# Substitutions in an antibody Fv directed at a LexA repressor DNA-binding domain-containing protein

The target was a LexA repressor DNA-binding domain-containing protein, or possibly one domain of it, with the sequence: MDINYKIIDTQRIIDYITSFPKGVSVEEIIQNSGADKLRVYPALFELEQSGFLEVLKREELGAPIMVRKRIH

The starting Fv comprised heavy-chain (HC) and light-chain (LC) variable domains: VH: EVQLVESGGGLVQPGGSLRLSCAASGFTINIYFIHWVRQAPGKGLEWVASIFPGFGVTSYADSVKGRFTISADTSKNTAYLQMNSLRAEDTAVYYCARLPAASSDDDDDGDYWGQGTLVTVSS VL: DIQMTQSPSSLSASVGDRVTITCRASQSIRNKLAWYQQKPGKAPKLLIYSASSLQSGVPSRFSGSRSGTDFTLTISSLQPEDFATYYCQQSFNGILTFGQGTKVEIK

Folding the sequences together gives this model.
């Protein structure tokens, strides 16, 4: 069986972020979204670049800490 | 207003090809999953393929893998379904749709469907 | 692969009746289940998402529930405009699977 983990993890991250319109921590996404931990940061980068989400808070070195679905 | 408009359907012989288009307006397709769902005459709904254009991630129903390709051109805000090696059982109305992700009450979480475009595969 | 078994395939009912349609998933899909209504010649319309959440603009006589892998759409008091075909749809595993549909007809 071919399992497309990229689309599954993307869907799970989008669903989780969408469920928390005021914002959600990246730690909560890693622990609770059901997405593979190793795919979370790459997916968040792509989702930010695509315009899906905005980063509310970052670490000093730039990694996101809190994110929210962008309102259009 | 959010709209999806399909085009490109028609009559084609078995083994032939068609390309369907799904032109989106009122939203940018980059940040949504776009789906193709088909319905054979008198039959139920069958999912065909999905794309998230911002990543280019795709998935396909087993019945169409290797024959159909979903793609998107974000500069034209349009998704496509390239259908090759068509068979009689591919005869259907093809809808493109933006379907909901998770719970939210805003307009961005509703479903949107095109009017459908008919593909007839017949000798 | 996840199979969605929808029942019944059709039913006849009168205005005012309570109508129940069920879908069973072959494995856990959490709450990743939606219900759609479709009238002849029209595209489907979302009623319920996330198993039990009512879509904006959908009348409150529609409700969805989940018990494990069993999902239920209920119409508490059937109205003339509710005669249509209903589909469940799962979205858990990166592909979408529709049930075969339930046609609700006037008795």

The site was largely helical, including target I7, T10, Q11, R12, I14 and D15 in one stretch and A43, E46, L47 and S50 in another, together with loop residues N4, G51 and F52 and strand residue K69. Numbering runs sequentially along each chain, and binder residues carry an HC or LC prefix. All structures and effects on binding were computed, not measured.

## 1. HC F33W, HC S59N and HC D109E

These three substitutions greatly reduced predicted binding relative to the starting design. HC F33 in CDR-H1 had rested against target I7 and Q11, HC S59 had met I7, and HC D109 had formed a salt bridge with target K69. The variant could not be placed reliably, so the cause remained unclear.

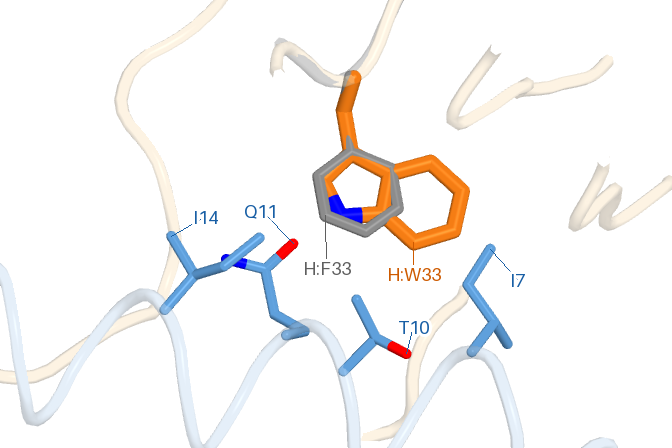
HC F33W, overlaid on the earlier pose, with the old side chain gray, the new one orange, and target I7, T10, Q11 and I14 blue. Dashes in these pictures mark polar contacts in a single prediction; the discussion ignores those that don't recur across predictions.

## 2. HC I31K

Predicted affinity decreased sharply with HC I31K. The CDR-H1 isoleucine had lain against target S50, G51, F52 and H72. No dependable pose emerged for lysine, but a flexible, charged side chain plausibly suited this partly aromatic patch less well than a compact hydrophobic one.

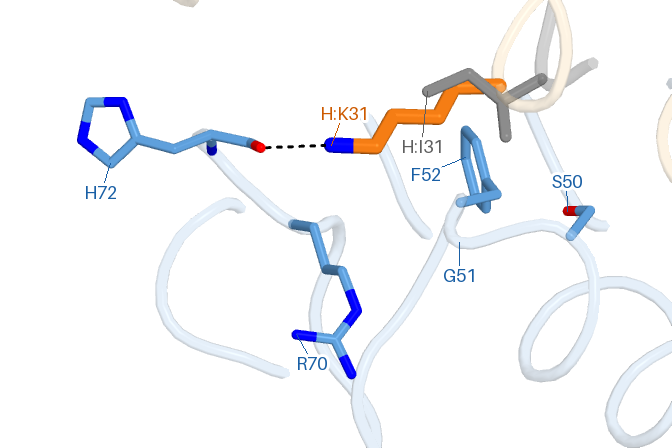
HC I31K beside target S50, G51, F52, R70 and H72.

## 3. HC G54A, HC A102G and LC N93I

Predicted binding was reduced by this combination. HC A102G removed a CDR-H3 methyl group beside target D15. The other substitutions enlarged or reshaped marginal contacts, HC G54 near target E46 and S50 and LC N93 near target I8. An uncertain pose left the loss unexplained.

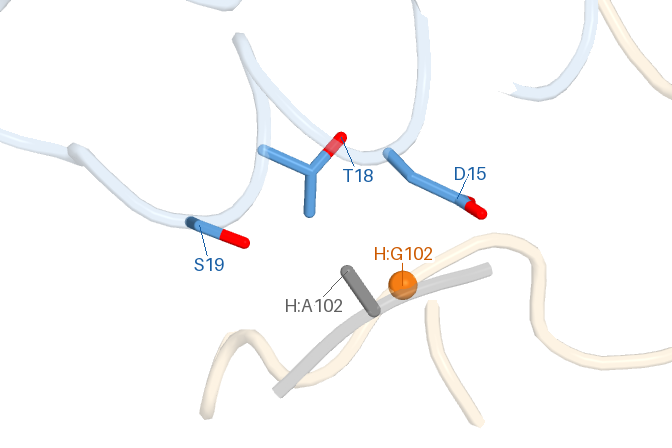
HC A102G with target D15, T18 and S19.

## 4. HC A102S

HC A102S left predicted binding essentially unchanged and was not kept. Serine lay against target D15 as alanine had, and its hydroxyl gained no hydrogen bond, suggesting that the added polarity was merely tolerated.

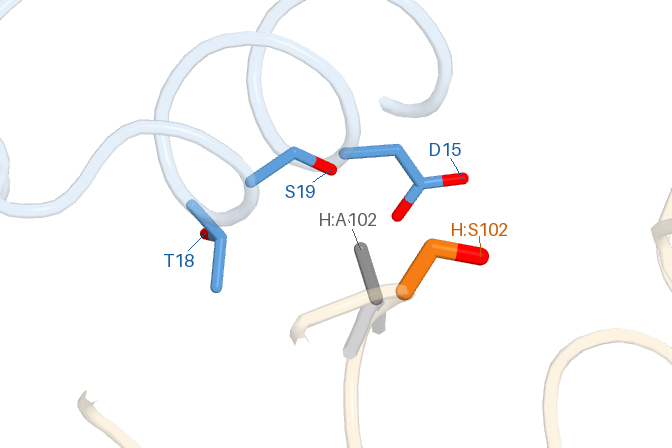
HC A102S near target D15, T18 and S19.

## 5. LC K32Y

Predicted affinity increased with LC K32Y, giving the best design so far. This CDR-L1 position exchanged a salt bridge with target D15 for packing against target R12, while LC F92 gained both packing and a backbone hydrogen bond with R12. Aromatic rings pair well with arginine, and removing a positive charge near it may also have helped.

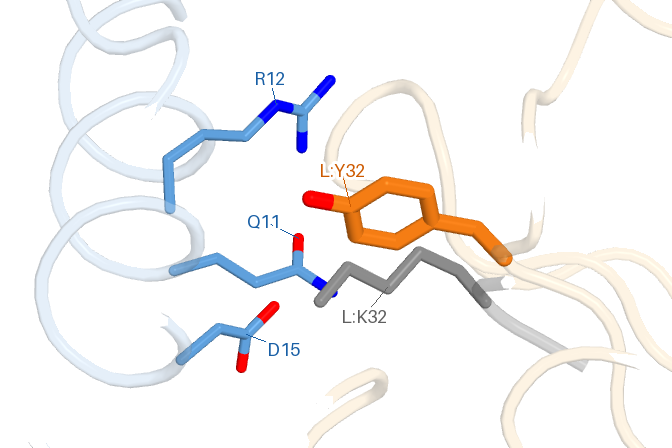
LC K32Y among target Q11, R12 and D15.

## 6. HC T58Y, HC D108Y and LC G94Q

Added to the LC K32Y design, these substitutions strongly reduced predicted binding. HC T58 had made a backbone hydrogen bond to target N4, HC D108 had paired with target K69, and LC G94 had skirted target I7, I8 and Q11. Added bulk or lost charge could have been responsible, but the new arrangement was unresolved.

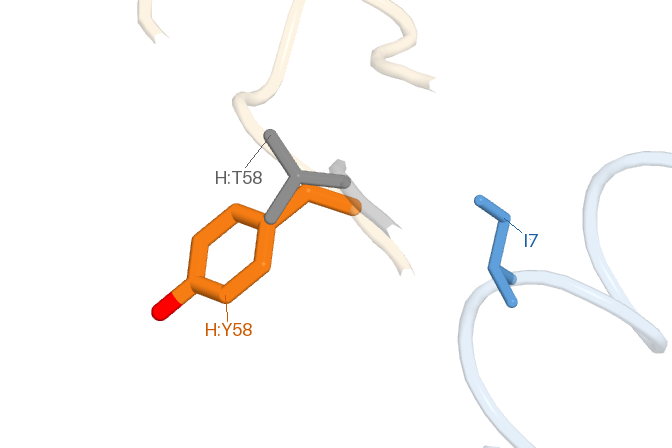
HC T58Y next to target I7.

## 7. HC F55M and LC R30K

This pair greatly improved predicted binding and joined LC K32Y in the best design so far. In CDR-H2, methionine kept the phenylalanine's contacts with target T10, E46 and L47 and met A43 in place of K6, perhaps because a flexible chain fitted better between the helices. LC R30 had sat near the like charge of target R12, whereas lysine made no persistent contact, probably easing repulsion. Neither substitution was tested alone.

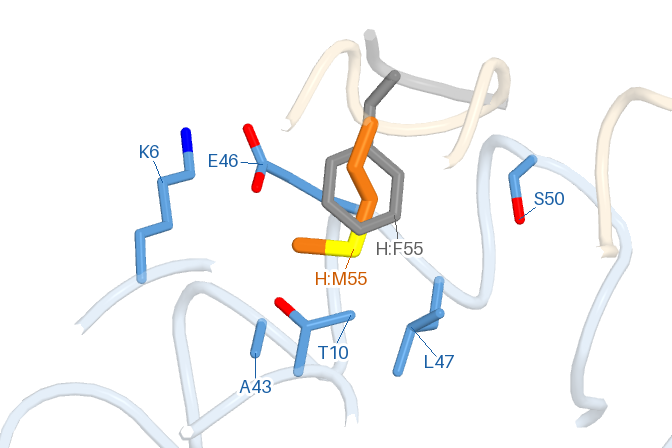
HC F55M amid target K6, T10, A43, E46, L47 and S50.

## 8. HC F33L, HC S59I and LC Y32K

A large decrease in predicted affinity followed these substitutions. They removed the HC F33 ring from target I7 and Q11, enlarged HC S59 beside I7, and reversed the favorable tyrosine substitution at target R12. That reversal probably contributed, although no trustworthy pose was obtained.

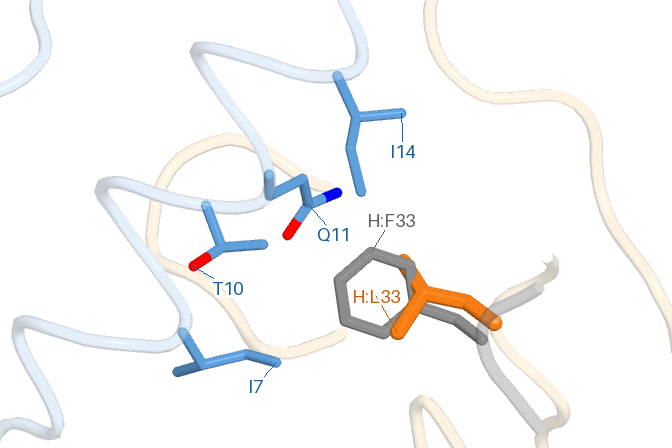
HC F33L with target I7, T10, Q11 and I14.

## 9. HC A101P

Predicted binding was about the same with HC A101P, which was not adopted here. The CDR-H3 alanine had only grazed target Q11, I14 and D15, whereas proline settled against D15 and T18. HC F33 also reached target T10, but HC M55 lost target A43, possibly offsetting these gains.

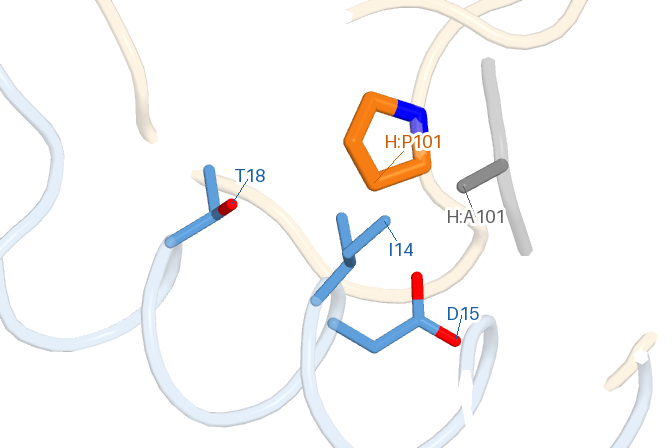
HC A101P beside target I14, D15 and T18.

## 10. HC A101P and HC D107P

The two prolines made no appreciable difference to predicted affinity, and design 7 remained the best so far. HC P101 contacted target I14, D15 and T18, and HC S103 gained a backbone hydrogen bond to T18, but HC M55 again lost target A43. Neither aspartate nor proline at HC 107 engaged the target consistently.

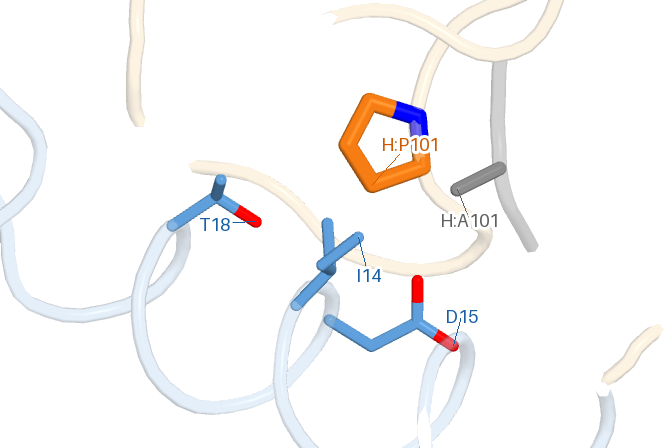
HC A101P with target I14, D15 and T18.

## 11. HC I31S, HC D109E and LC Y32W

Predicted affinity fell steeply with this set. HC I31 had covered target S50, G51 and F52, but serine retained only F52. HC E109 preserved the salt bridge to target K69 and added T18, LC W32 spread across target Q11, R12 and D15, and HC S103 hydrogen-bonded to D15. Lost hydrophobic coverage at HC 31 may have outweighed these additions, though its effect was not isolated.

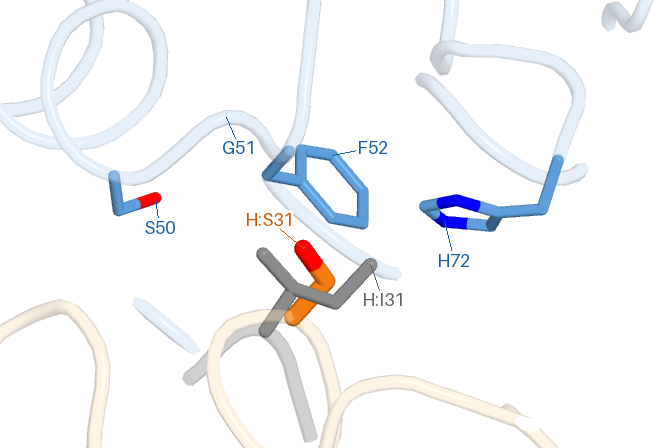
HC I31S near target S50, G51, F52 and H72.

## 12. HC F52E, HC D109N and LC F92L

Together these substitutions severely reduced predicted binding. HC F52E put a charge where a ring had met hydrophobic target I14 and L47, HC D109N neutralized a partner of target K69, and LC F92L removed a ring from target R12. Each was plausibly costly, but the modelled complex was too uncertain to say more.

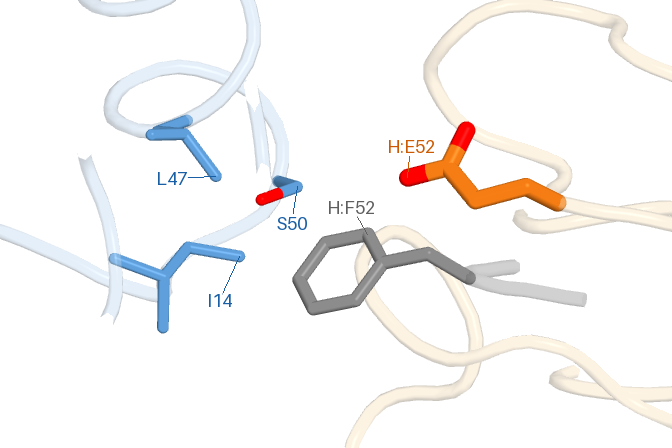
HC F52E beside target I14, L47 and S50.

## 13. HC T28S, HC A101P and LC L96F

Predicted binding improved over design 7, and all three substitutions entered the best design so far. HC P101 lay against target D15, LC F96 brushed target Q11 where leucine had made no lasting contact, and HC 28 stayed uninvolved. HC F33 and HC F52 both gained target T10, and HC M55 formed a backbone hydrogen bond to target K6. Since the proline alone had been neutral, the gain apparently needed at least one companion, perhaps through a subtle reseating of the loops.

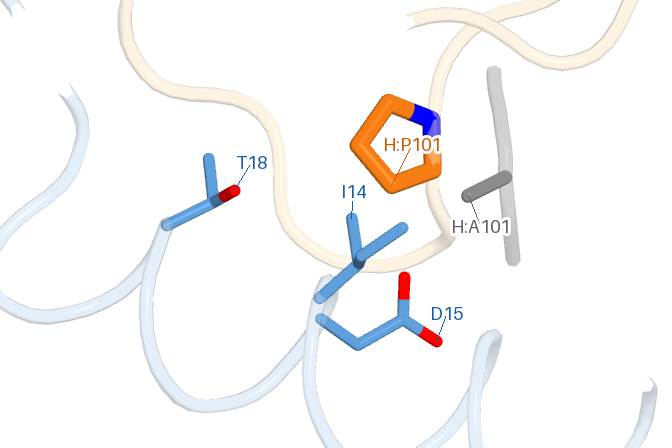
HC A101P alongside target I14, D15 and T18.

## 14. HC S103F, LC F92I and LC G94F

Relative to design 13, these substitutions decreased predicted affinity. In CDR-L3, LC I92 lost the packing and backbone hydrogen bond with target R12, while LC F94 kept its backbone bond to target Q11 and reached I7. HC F33 shifted from target I7, T10 and Q11 to I14, possibly displaced by that new ring. Added contacts, including HC F103 with target D15, did not compensate.

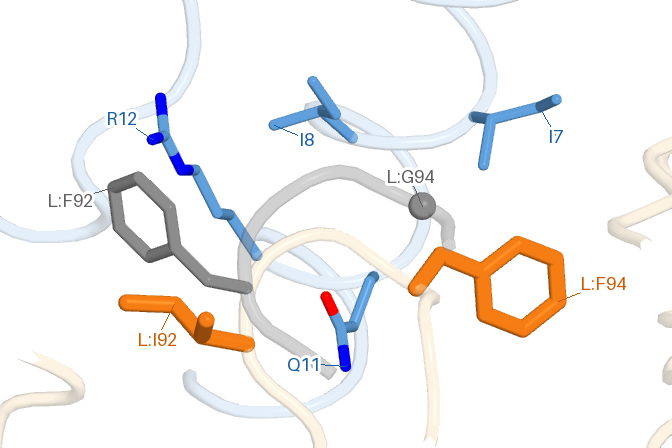
LC G94F and LC F92I with target I7, I8, Q11 and R12.

## 15. HC S59P

HC S59P reduced predicted binding. Proline met target I7 more fully than serine had, but neighboring HC T58 lost its backbone hydrogen bond to target N4, HC F33 lost I7, and HC F52 lost target T10. Proline's constrained backbone may have distorted this part of CDR-H2.

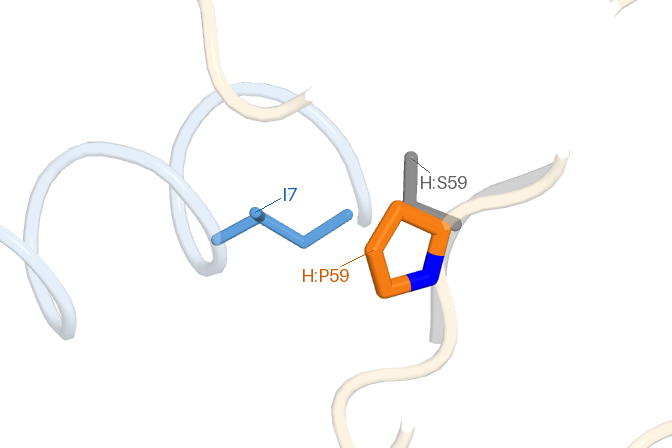
HC S59P next to target I7.

## 16. HC G54D, HC V57M and HC S103R

Predicted affinity was far lower with these substitutions. HC G54 had bordered target E46 and S50, HC V57 had rested on target K6 and I7, and HC S103 had lightly contacted target D15, T18 and S19. Aspartate near E46 might have been repelled, although no reliable pose was available to support this.

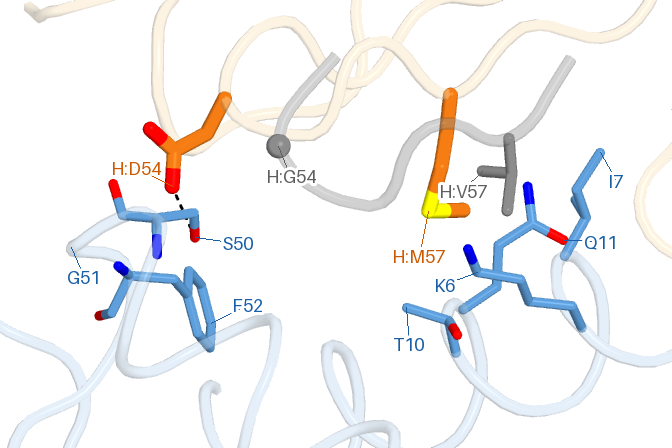
HC V57M and HC G54D with target K6, I7, T10, Q11, S50, G51 and F52.

## 17. HC I31R and LC Y32L

This pair greatly reduced predicted binding. HC R31 still contacted target G51 and F52 and hydrogen-bonded to the G51 backbone, but it brought positive charge close to target R70. LC L32 lost target R12 and only grazed D15, while HC F33 and HC F52 both lost target T10. Repulsion and poorer packing probably outweighed new LC N93 contacts with target I8 and R12.

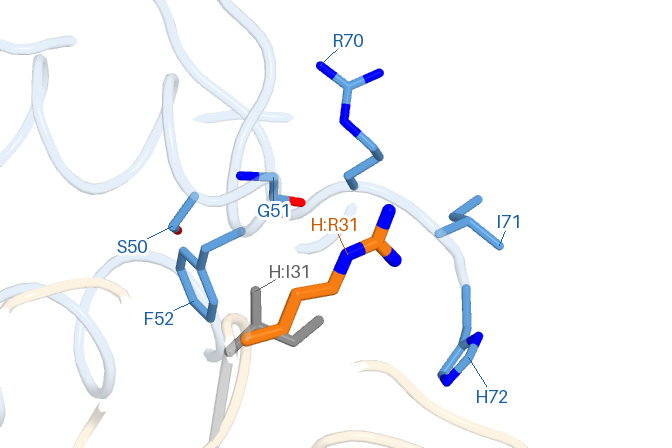
HC I31R among target S50, G51, F52, R70, I71 and H72.

## 18. LC Y32V, LC G94S and LC F96T

These substitutions produced a large decrease in predicted affinity. LC V32 gave up target R12 and LC T96 lost the slight contact with target Q11, although LC S94 preserved its backbone bond to Q11. HC F52 also lost target T10, and HC M55 lost target K6 and A43. Despite gains at target I7 and R12 elsewhere, removing two rings may have loosened both chains' fit.

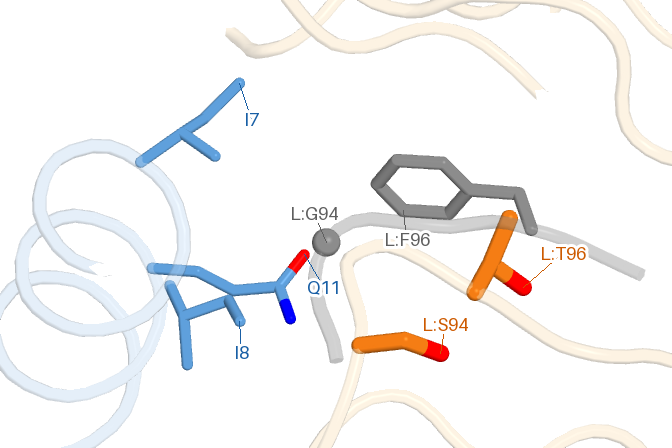
LC G94S and LC F96T near target I7, I8 and Q11.

## The final design and the target's preferences

Design 13 was the best overall, with predicted binding greatly improved over the start. It carried HC T28S, HC F55M, HC A101P, LC R30K, LC K32Y and LC L96F: VH: EVQLVESGGGLVQPGGSLRLSCAASGFSINIYFIHWVRQAPGKGLEWVASIFPGMGVTSYADSVKGRFTISADTSKNTAYLQMNSLRAEDTAVYYCARLPPASSDDDDDGDYWGQGTLVTVSS VL: DIQMTQSPSSLSASVGDRVTITCRASQSIKNYLAWYQQKPGKAPKLLIYSASSLQSGVPSRFSGSRSGTDFTLTISSLQPEDFATYYCQQSFNGIFTFGQGTKVEIK

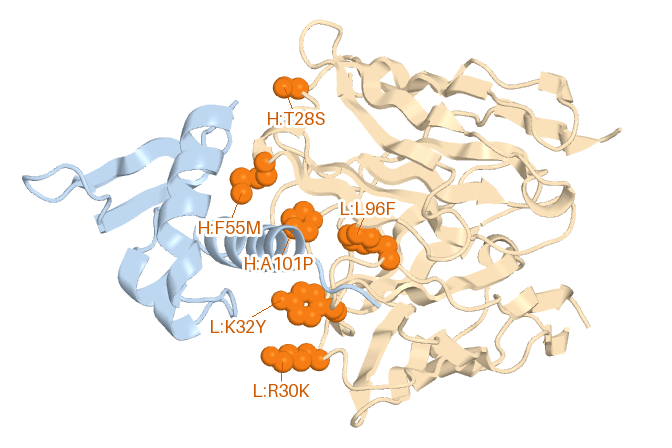
The final complex, with the target pale blue, the binder pale orange, and side chains differing from the start as orange spheres.

The predictions favored a hydrophobic heavy-chain surface: HC I31 against target S50, G51 and F52, rings at HC 33 and HC 52 over target I7, T10, Q11, I14 and L47, flexible HC M55 between the helices, and HC V57 on target K6 and I7. Around it, acidic HC D109 paired with target K69, and backbone hydrogen bonds linked HC T58 to target N4 and CDR-L3 to target Q11 and R12.

Target R12 was best served by LC Y32 and LC F92 with little positive charge nearby, and the tyrosine was the only substitution to improve predicted binding alone. Single substitutions argued against lysine at HC 31 and proline at HC 59. Combined substitutions argued, less conclusively, against arginine or serine at HC 31, acidic residues at HC 52 or HC 54, bulk at LC 94, and replacing LC Y32, even with tryptophan.